# Fitting an antibody to a polar helix on a rhodanese domain

A surface rich in glutamine and arginine poses a chemical problem: its side chains are already well served by water, so a binder must replace the hydrogen bonds it displaces while finding what nonpolar surface it can. Here an antibody Fv faces such a site, a helix and its neighboring loops on a bacterial rhodanese domain-containing protein. All structures and outcomes below come from computation, not from experiment.

Target: MPKTFGQMVSEAMAAVTAVKPAEAQRRLQQDRNILVIDVRDAADILLTGRIPGAVNISYGSLTYKADQGVPQEWRDPRLQDRSRPIITYCILGPLGTLGAKLLKDMGFTNVAFVEGGIQGWKDAGLPTEAQ

Starting Fv: VH: EVQLVQSGAEVKKPGASVKVSCKASGYTSTSQFIYWVRQAPGQGLEWIGEILLVNGETNFNEKFKSRATLTVDTSTSTAYLELSSLRSEDTAVYYCARLGDDDYWGQGTLVTVSS VL: DIQMTQSPSSLSASVGDRVTITCKASQNIYKNLAWFQQKPGKAPKGLIRSASTLESGVPSRFSGSGSGTDFTLTISSLQPEDFATYYCQQVFDSTLTFGQGTKVEIK

In silico complex, binder last:
Amino acid sequence: MPKTFGQMVSEAMAAVTAVKPAEAQRRLQQDRNILVIDVRDAADILLTGRIPGAVNISYGSLTYKADQGVPQEWRDPRLQDRSRPIITYCILGPLGTLGAKLLKDMGFTNVAFVEGGIQGWKDAGLPTEAQ
Amino acid sequence: EVQLVQSGAEVKKPGASVKVSCKASGYTSTSQFIYWVRQAPGQGLEWIGEILLVNGETNFNEKFKSRATLTVDTSTSTAYLELSSLRSEDTAVYYCARLGDDDYWGQGTLVTVSS
Amino acid sequence: DIQMTQSPSSLSASVGDRVTITCKASQNIYKNLAWFQQKPGKAPKGLIRSASTLESGVPSRFSGSGSGTDFTLTISSLQPEDFATYYCQQVFDSTLTFGQGTKVEIK
């Protein structure tokens, strides 16, 4: 049987830390070095906005942008310190969870995802940015 | 410009409850937490809990979880700590704070629990 | 729960001395450590966040270092106004644990 999307997400959820939107906000208030990554394709951000200060790095490009063995022009300078705290998110949580698992597999030591994604963030009453 | 002003000192008997207020003045963001910290005489700082102003979500030090209640009144920009079943070891100065980008501390509220 | 252990619990030093205070976490907290100063009868004042970043208005004689479990606050040349108690706090998880404090007394 091929592995389903739901099975991949369940396995990732067992391997990475979930943070509720309020806890994510608390961490962001206390630590300016946290990188918040919106792992969606850029067009989807127009529909919801983004978590304040988040950067968009599509899940499809996350691997080579975070790798240190690829040509330097493929790398993202923000992803070259594997000790940097990272919080990933998407719309509802699943893709953000997969993004966190991907970075953990690549040696990032402090990775979490936002439970419920940006929708959960909005449901908690937290503000968003346009773009 | 942002100030946190706390209610005045309280004297309570063991077994009573106390409610300490913390009013924010100046402009405030509702995406901020109010933290509660206490300090017994001659002792260090002890975190009690926190409340997110926008939705009232709380986190507590497990030691206080069964006896502490945190609430917020957004119309008055006031946070509240209620501590029940008071004991003499609850005698302390209680502080509210907004920690993070900028730190703002209340002036402290002395709560004395004595028979 | 993440325990934070400071040492020493107190020290005496002269103006101009270099003072070092340590803080040890019971588990890896990365750089999620803050330092506070508290003078008698006053609320605490933030000094350092993220283990080494000075807060606004804090004199450059204060510095912080460390990561993981071992952290240090250093005062390079102690001044009379530095008589105070110093606390570390982990801000890694929601338990937000303080160290027990280090009292610095001027000889």

Binder residues carry the label VH or VL, and unlabelled residues belong to the target. Numbering is sequential along each chain rather than by an antibody scheme.

## The helix face and its rim

The first mutant, VH S31Y + VL N32H, underperforms the starting design in silico. VH S31 in CDR-H1 makes a backbone hydrogen bond to Q25 and rests against P127, while VL N32 in CDR-L1 grazes D31. Rings may crowd these places, but the mutant has no reliable pose to confirm it.

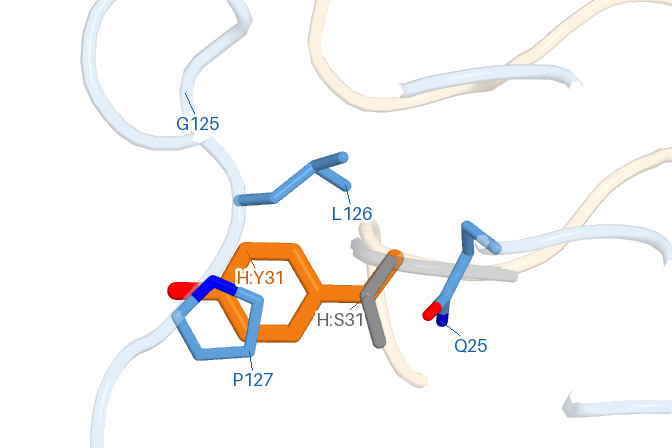
VH S31Y near Q25 and P127, with the old side chain in gray, the new one in orange and target residues in blue. In every panel, a dashed line is a polar contact in that particular model; a bond that most other predictions lack is treated as absent in the text.

VH E50Q + VL R49Q is expected to hurt. VH E50 in CDR-H2 forms a salt bridge with R26, and the framework residue VL R49 hydrogen-bonds to Q30. Glutamine removes both charges and has less reach than arginine. Either swap could be responsible, and the new geometry is uncertain.

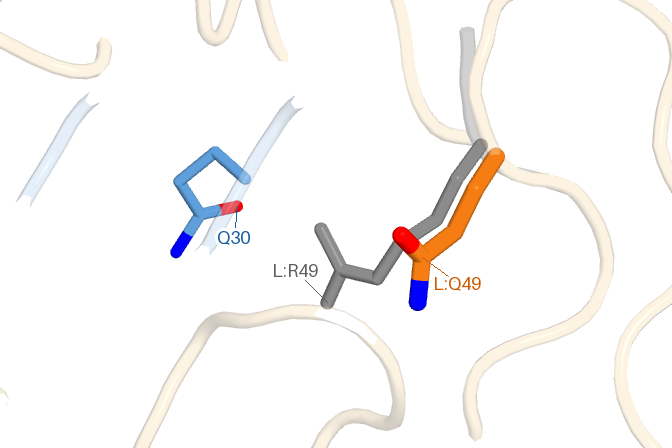
VL R49Q beside Q30, overlaid on the earlier pose.

For VH Q32N + VH V54L, the predicted effect is negative. VH Q32 lies against Q29 and hydrogen-bonds to it, while VH V54 covers G125. The complex is poorly defined, but asparagine may cover Q29 less well, or leucine may be too long for a close approach to glycine.

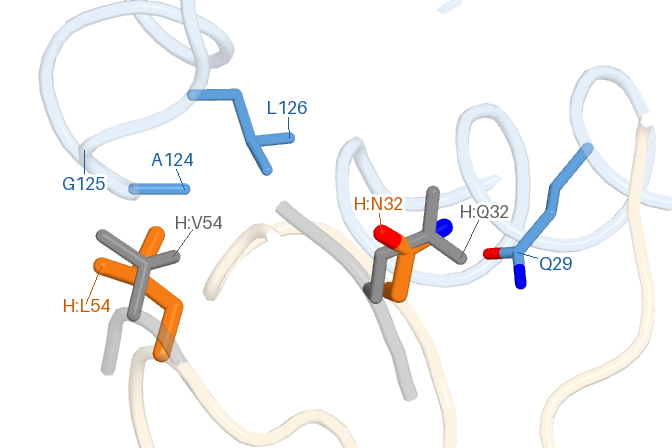
VH Q32N + VH V54L with Q29, A124, G125 and L126.

VH E50Q + VL N32Y + VL R49D ranks worse. It neutralizes the partner of R26, adds bulk near D31, and replaces the arginine at Q30 with a short acid. Repulsion from D31 is plausible, although no dependable structure emerges.

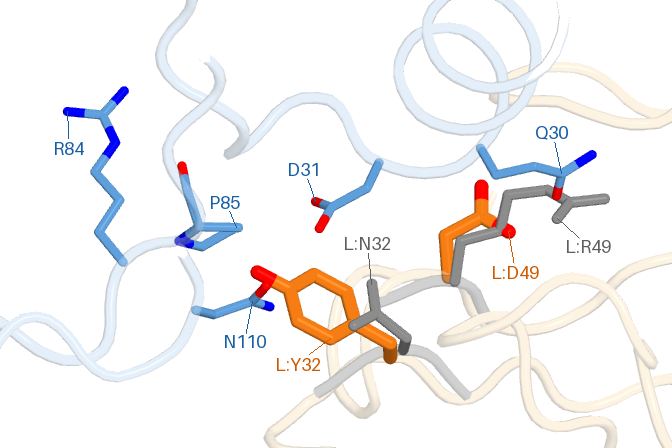
VL N32Y + VL R49D near Q30, D31 and N110, placed on the earlier pose.

## Around A22 and the flanking loops

VH L52F + VH N55D + VL Y30N is predicted to be damaging. In CDR-H2, VH L52 covers A22 and VH N55 hydrogen-bonds to the A124 backbone. VL Y30 bonds to the T109 backbone and leans on N110. The swaps enlarge the first side chain, remove a donor from the second and shorten the third. Without a settled pose, their effects cannot be separated.

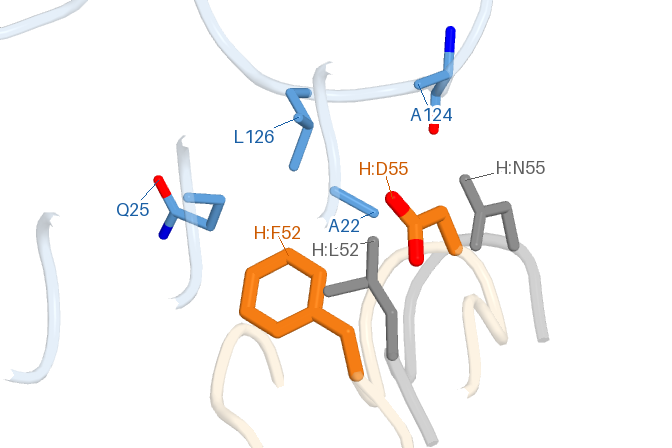
VH L52F + VH N55D near A22 and A124, superimposed on the earlier pose.

The pair VH F33Q + VL L96A underperforms in silico. VH F33 spreads its ring over A22 and R26, and VL L96 brushes R26. Both swaps remove nonpolar surface around the helix, which may be why no convincing complex forms.

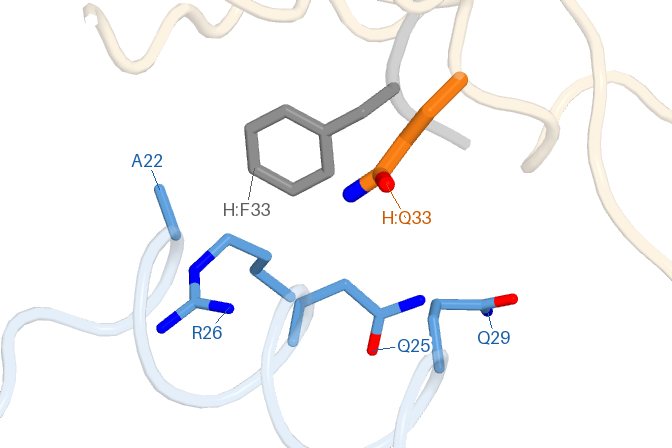
VH F33Q facing A22, Q25, R26 and Q29 in the earlier pose.

With VH L52P + VH E57Y + VL S50T, the design ranks worse. VH L52 has the only substantial contact of the three, since VH E57 merely skims A22 and VL S50 skims Q30 and D31. Proline could uncover A22 or bend CDR-H2, though the mutant's placement is unresolved.

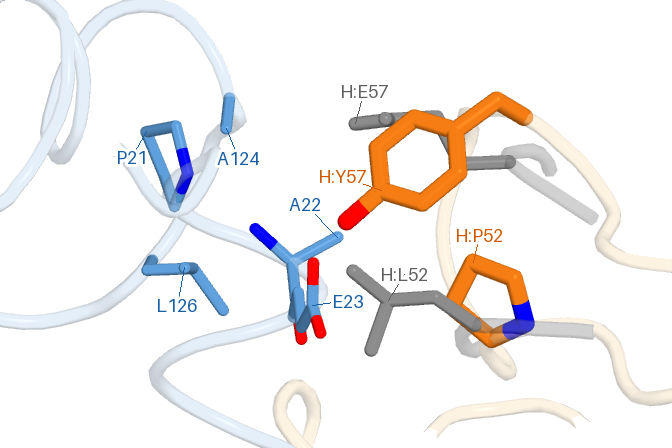
VH L52P + VH E57Y near P21, A22 and E23, set on the earlier pose.

## The light-chain edge and R26

VH L99S + VL Y30N + VL F92M has a negative predicted effect, leaving the starting design as the running best. VH L99 in CDR-H3 lightly touches Q30, as VL F92 in CDR-L3 does R26, R27 and N110. Losing a leucine and two rings, including the one reaching T109, may leave too little packing surface. No trustworthy pose is available to check this.

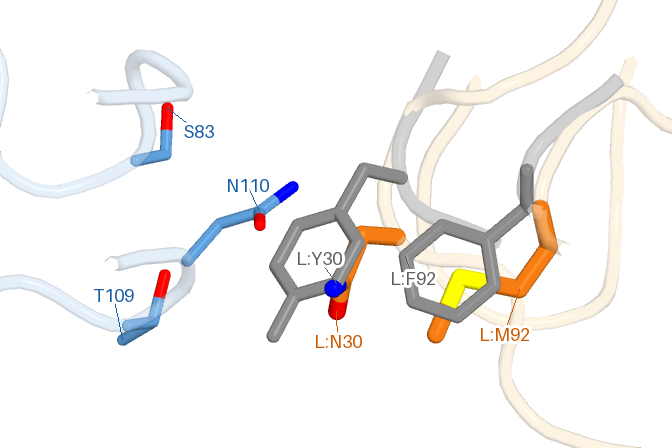
VL Y30N + VL F92M beside S83, T109 and N110.

VL Y30H + VL F92Y outperforms the starting design in silico and becomes the running best. Histidine gives up the bond to T109 and keeps only a light touch on N110. However, VL Y92 now makes a backbone hydrogen bond to R26, and VH F33 gains one to Q29. Both positions stay aromatic, and the distant gain suggests that the Fv settles differently on the helix. Neither swap can be credited alone.

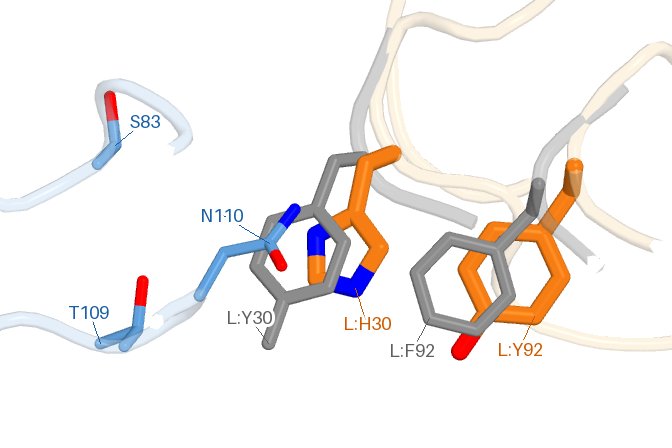
VL Y30H + VL F92Y beside S83, T109 and N110.

VH L53P + VL V91T + VL D93E ranks far better, and all three swaps carry forward. VL T91 keeps valine's backbone bond to R26 and its packing against Q30. VL residue 93 still only grazes R26, and VH residue 53 has no steady contact before or after. Meanwhile, VH Q32 loses its hydrogen bond to Q29, and VH E50 its packing against R26. The contacts do not explain this large gain, though proline might help by stiffening CDR-H2.

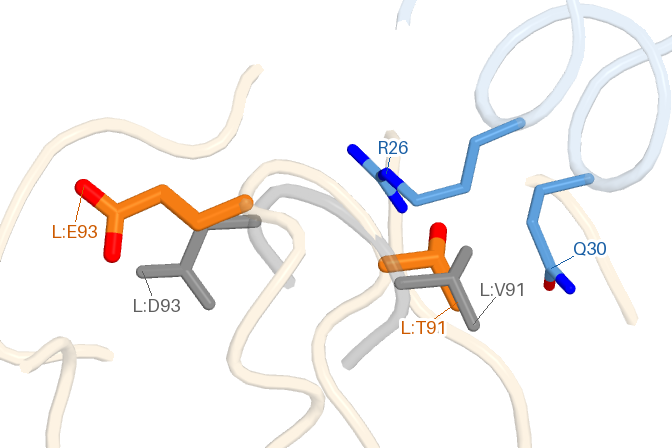
VL V91T + VL D93E with R26 and Q30.

## The surface around Q29 and Q30

VH Q32Y + VH N59E is expected to help, and both swaps join the running best. Tyrosine lies against Q29 as glutamine did, but offers a broader face, while VH E59 loses asparagine's faint contact with R26. Elsewhere, VH F33 gains packing against Q25, and VH D101 forms a backbone-to-backbone bond with Q29. These gains may outweigh the packing lost between VH S31 and P127 and between VH D101 and R32.

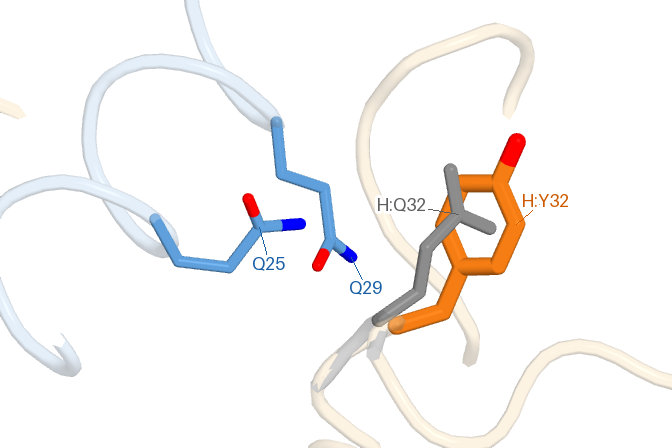
VH Q32Y next to Q25 and Q29.

The predicted effect of VH N55D + VL R49S is strongly negative. VH D55 loses the bond to the A124 backbone, as expected if a carbonyl there needs a donor. VL S49 no longer reaches Q30, which arginine both bonded to and covered, and VH F33 slips off Q25. Added packing of VH E57 on A22 and VH D101 on R32 apparently cannot compensate.

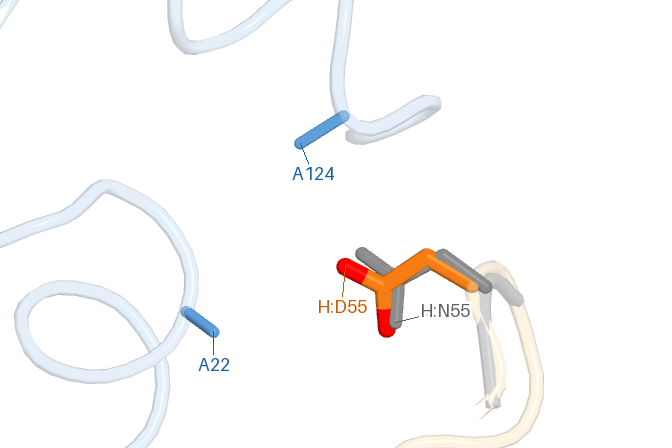
VH N55D beside A22 and A124.

VH L52V + VH L99K + VL S94I ranks far worse. In the running best, VH L99 makes backbone hydrogen bonds to Q29 and Q30, VL S94 sits against R26, and VH L52 covers A22. No clear pose results. A buried lysine charge, crowding at R26 and a shorter reach toward A22 are all possible causes.

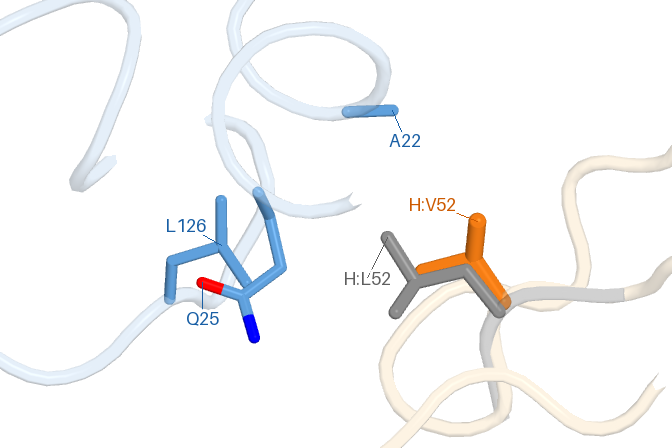
VH L52V near A22, Q25 and L126, mapped onto the earlier pose.

VH F33Y + VH L99E + VL Y92R is predicted to be severely damaging. All three original residues make backbone bonds to the helix, at R26, Q29 or Q30. Such bonds need a close fit, which an added hydroxyl, a buried acid or a positive charge beside R26 could spoil. The mutant's own contacts cannot be assigned reliably.

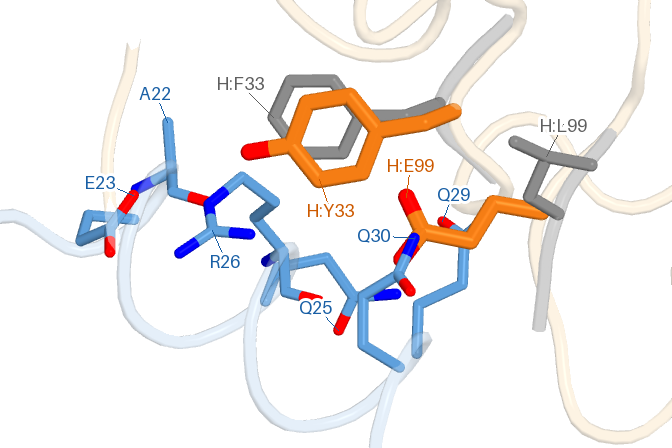
VH F33Y + VH L99E along A22, R26, Q29 and Q30, shown in the earlier pose.

In silico, VH S31M + VH F33R underperforms by a wide margin. Methionine enlarges the small residue bonded to Q25, while arginine replaces the ring spanning A22, Q25 and R26. Lost packing and repulsion from R26 are reasonable guesses, given that the complex is ill defined.

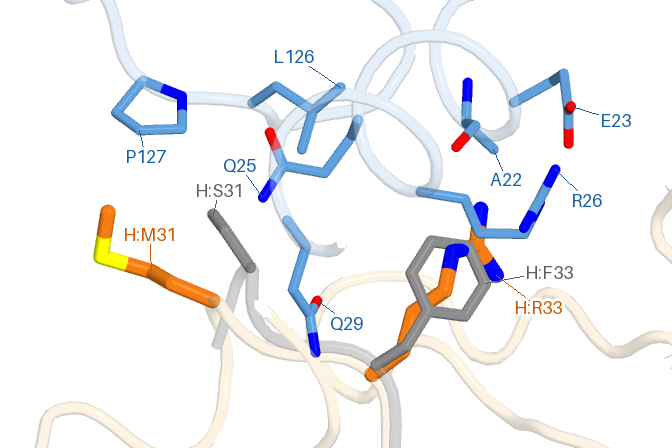
VH S31M + VH F33R near Q25, R26 and P127, overlaid on the earlier pose.

VH F33S + VH Y35F + VL S50N is expected to hurt greatly. It removes the central ring, deletes the VH Y35 hydroxyl that bonds to Q30, and alters the CDR-L2 serine that now bonds to D31. Any of these could account for the lack of a credible pose.

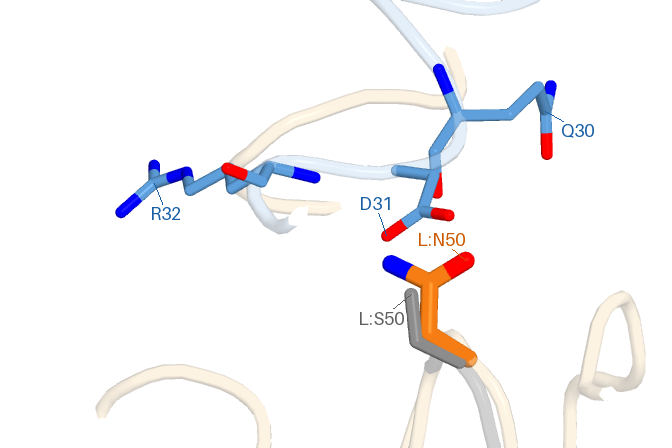
VL S50N near Q30, D31 and R32, placed on the earlier pose.

VH L99I + VL R49Y ranks worse than the running best. Isoleucine preserves the backbone bonds to Q29 and Q30, whereas tyrosine loses arginine's hydrogen bond and only brushes Q30 and R32. The contacts point toward the VL swap, although it is not tested alone.

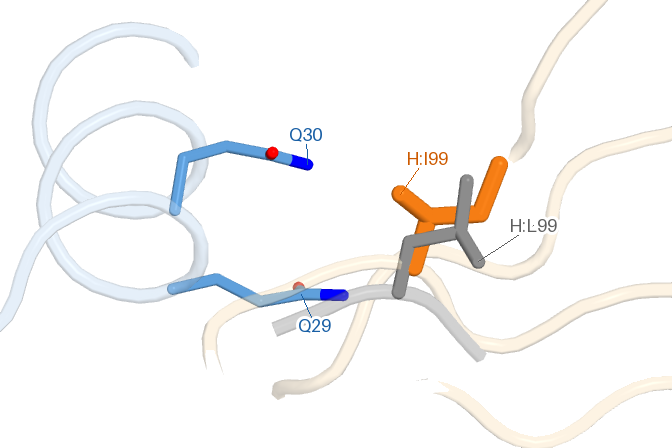
VH L99I beside Q29 and Q30.

## The interface as a whole

The overall best design carries VH Q32Y + VH L53P + VH N59E + VL Y30H + VL V91T + VL F92Y + VL D93E. It ranks far better than the start, and its interface is predicted with confidence.

Final Fv: VH: EVQLVQSGAEVKKPGASVKVSCKASGYTSTSYFIYWVRQAPGQGLEWIGEILPVNGETEFNEKFKSRATLTVDTSTSTAYLELSSLRSEDTAVYYCARLGDDDYWGQGTLVTVSS VL: DIQMTQSPSSLSASVGDRVTITCKASQNIHKNLAWFQQKPGKAPKGLIRSASTLESGVPSRFSGSGSGTDFTLTISSLQPEDFATYYCQQTYESTLTFGQGTKVEIK

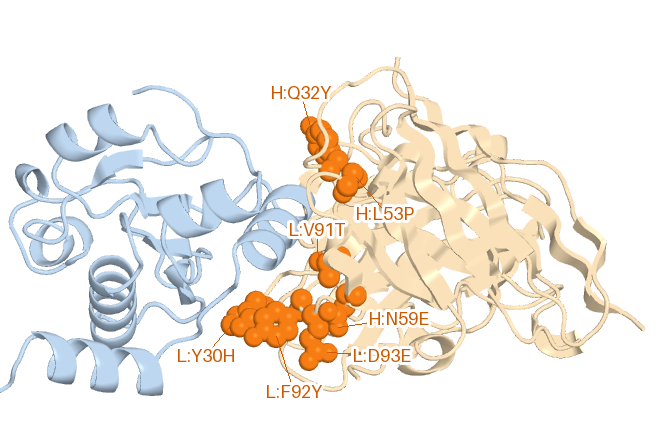
The whole final complex, with the target in pale blue, the binder in pale orange and side chains that differ from the start as orange spheres.

The predictions favor a binder that covers the helix with uncharged side chains and satisfies its polar groups. Phenylalanine at VH 33 spans A22, Q25 and R26, leucine at VH 52 covers A22, and tyrosine at VH 32 lies against Q29. Backbone hydrogen bonds involving VH S31, VH F33, VH L99, VH D101, VL T91 and VL Y92 run along the helix, so loop shape probably matters alongside side-chain chemistry.

Around this center, the favored arrangement has VH Y35 and the long VL R49 bonding to Q30, the VH N55 amide at A124, and an acid at VH 101 paired with R32. Compact VL S50 and VH V54 meet D31 and G125, and rings remain at VL 30 and 92. VH E50 is retained, although its salt bridge is not among the final contacts.

Because the swaps come in groups, the cautions are inferences. The predictions disfavor replacing VH F33, VH L52 or VL R49, placing a charge at VH 55 or 99, and adding bulk at VH 31.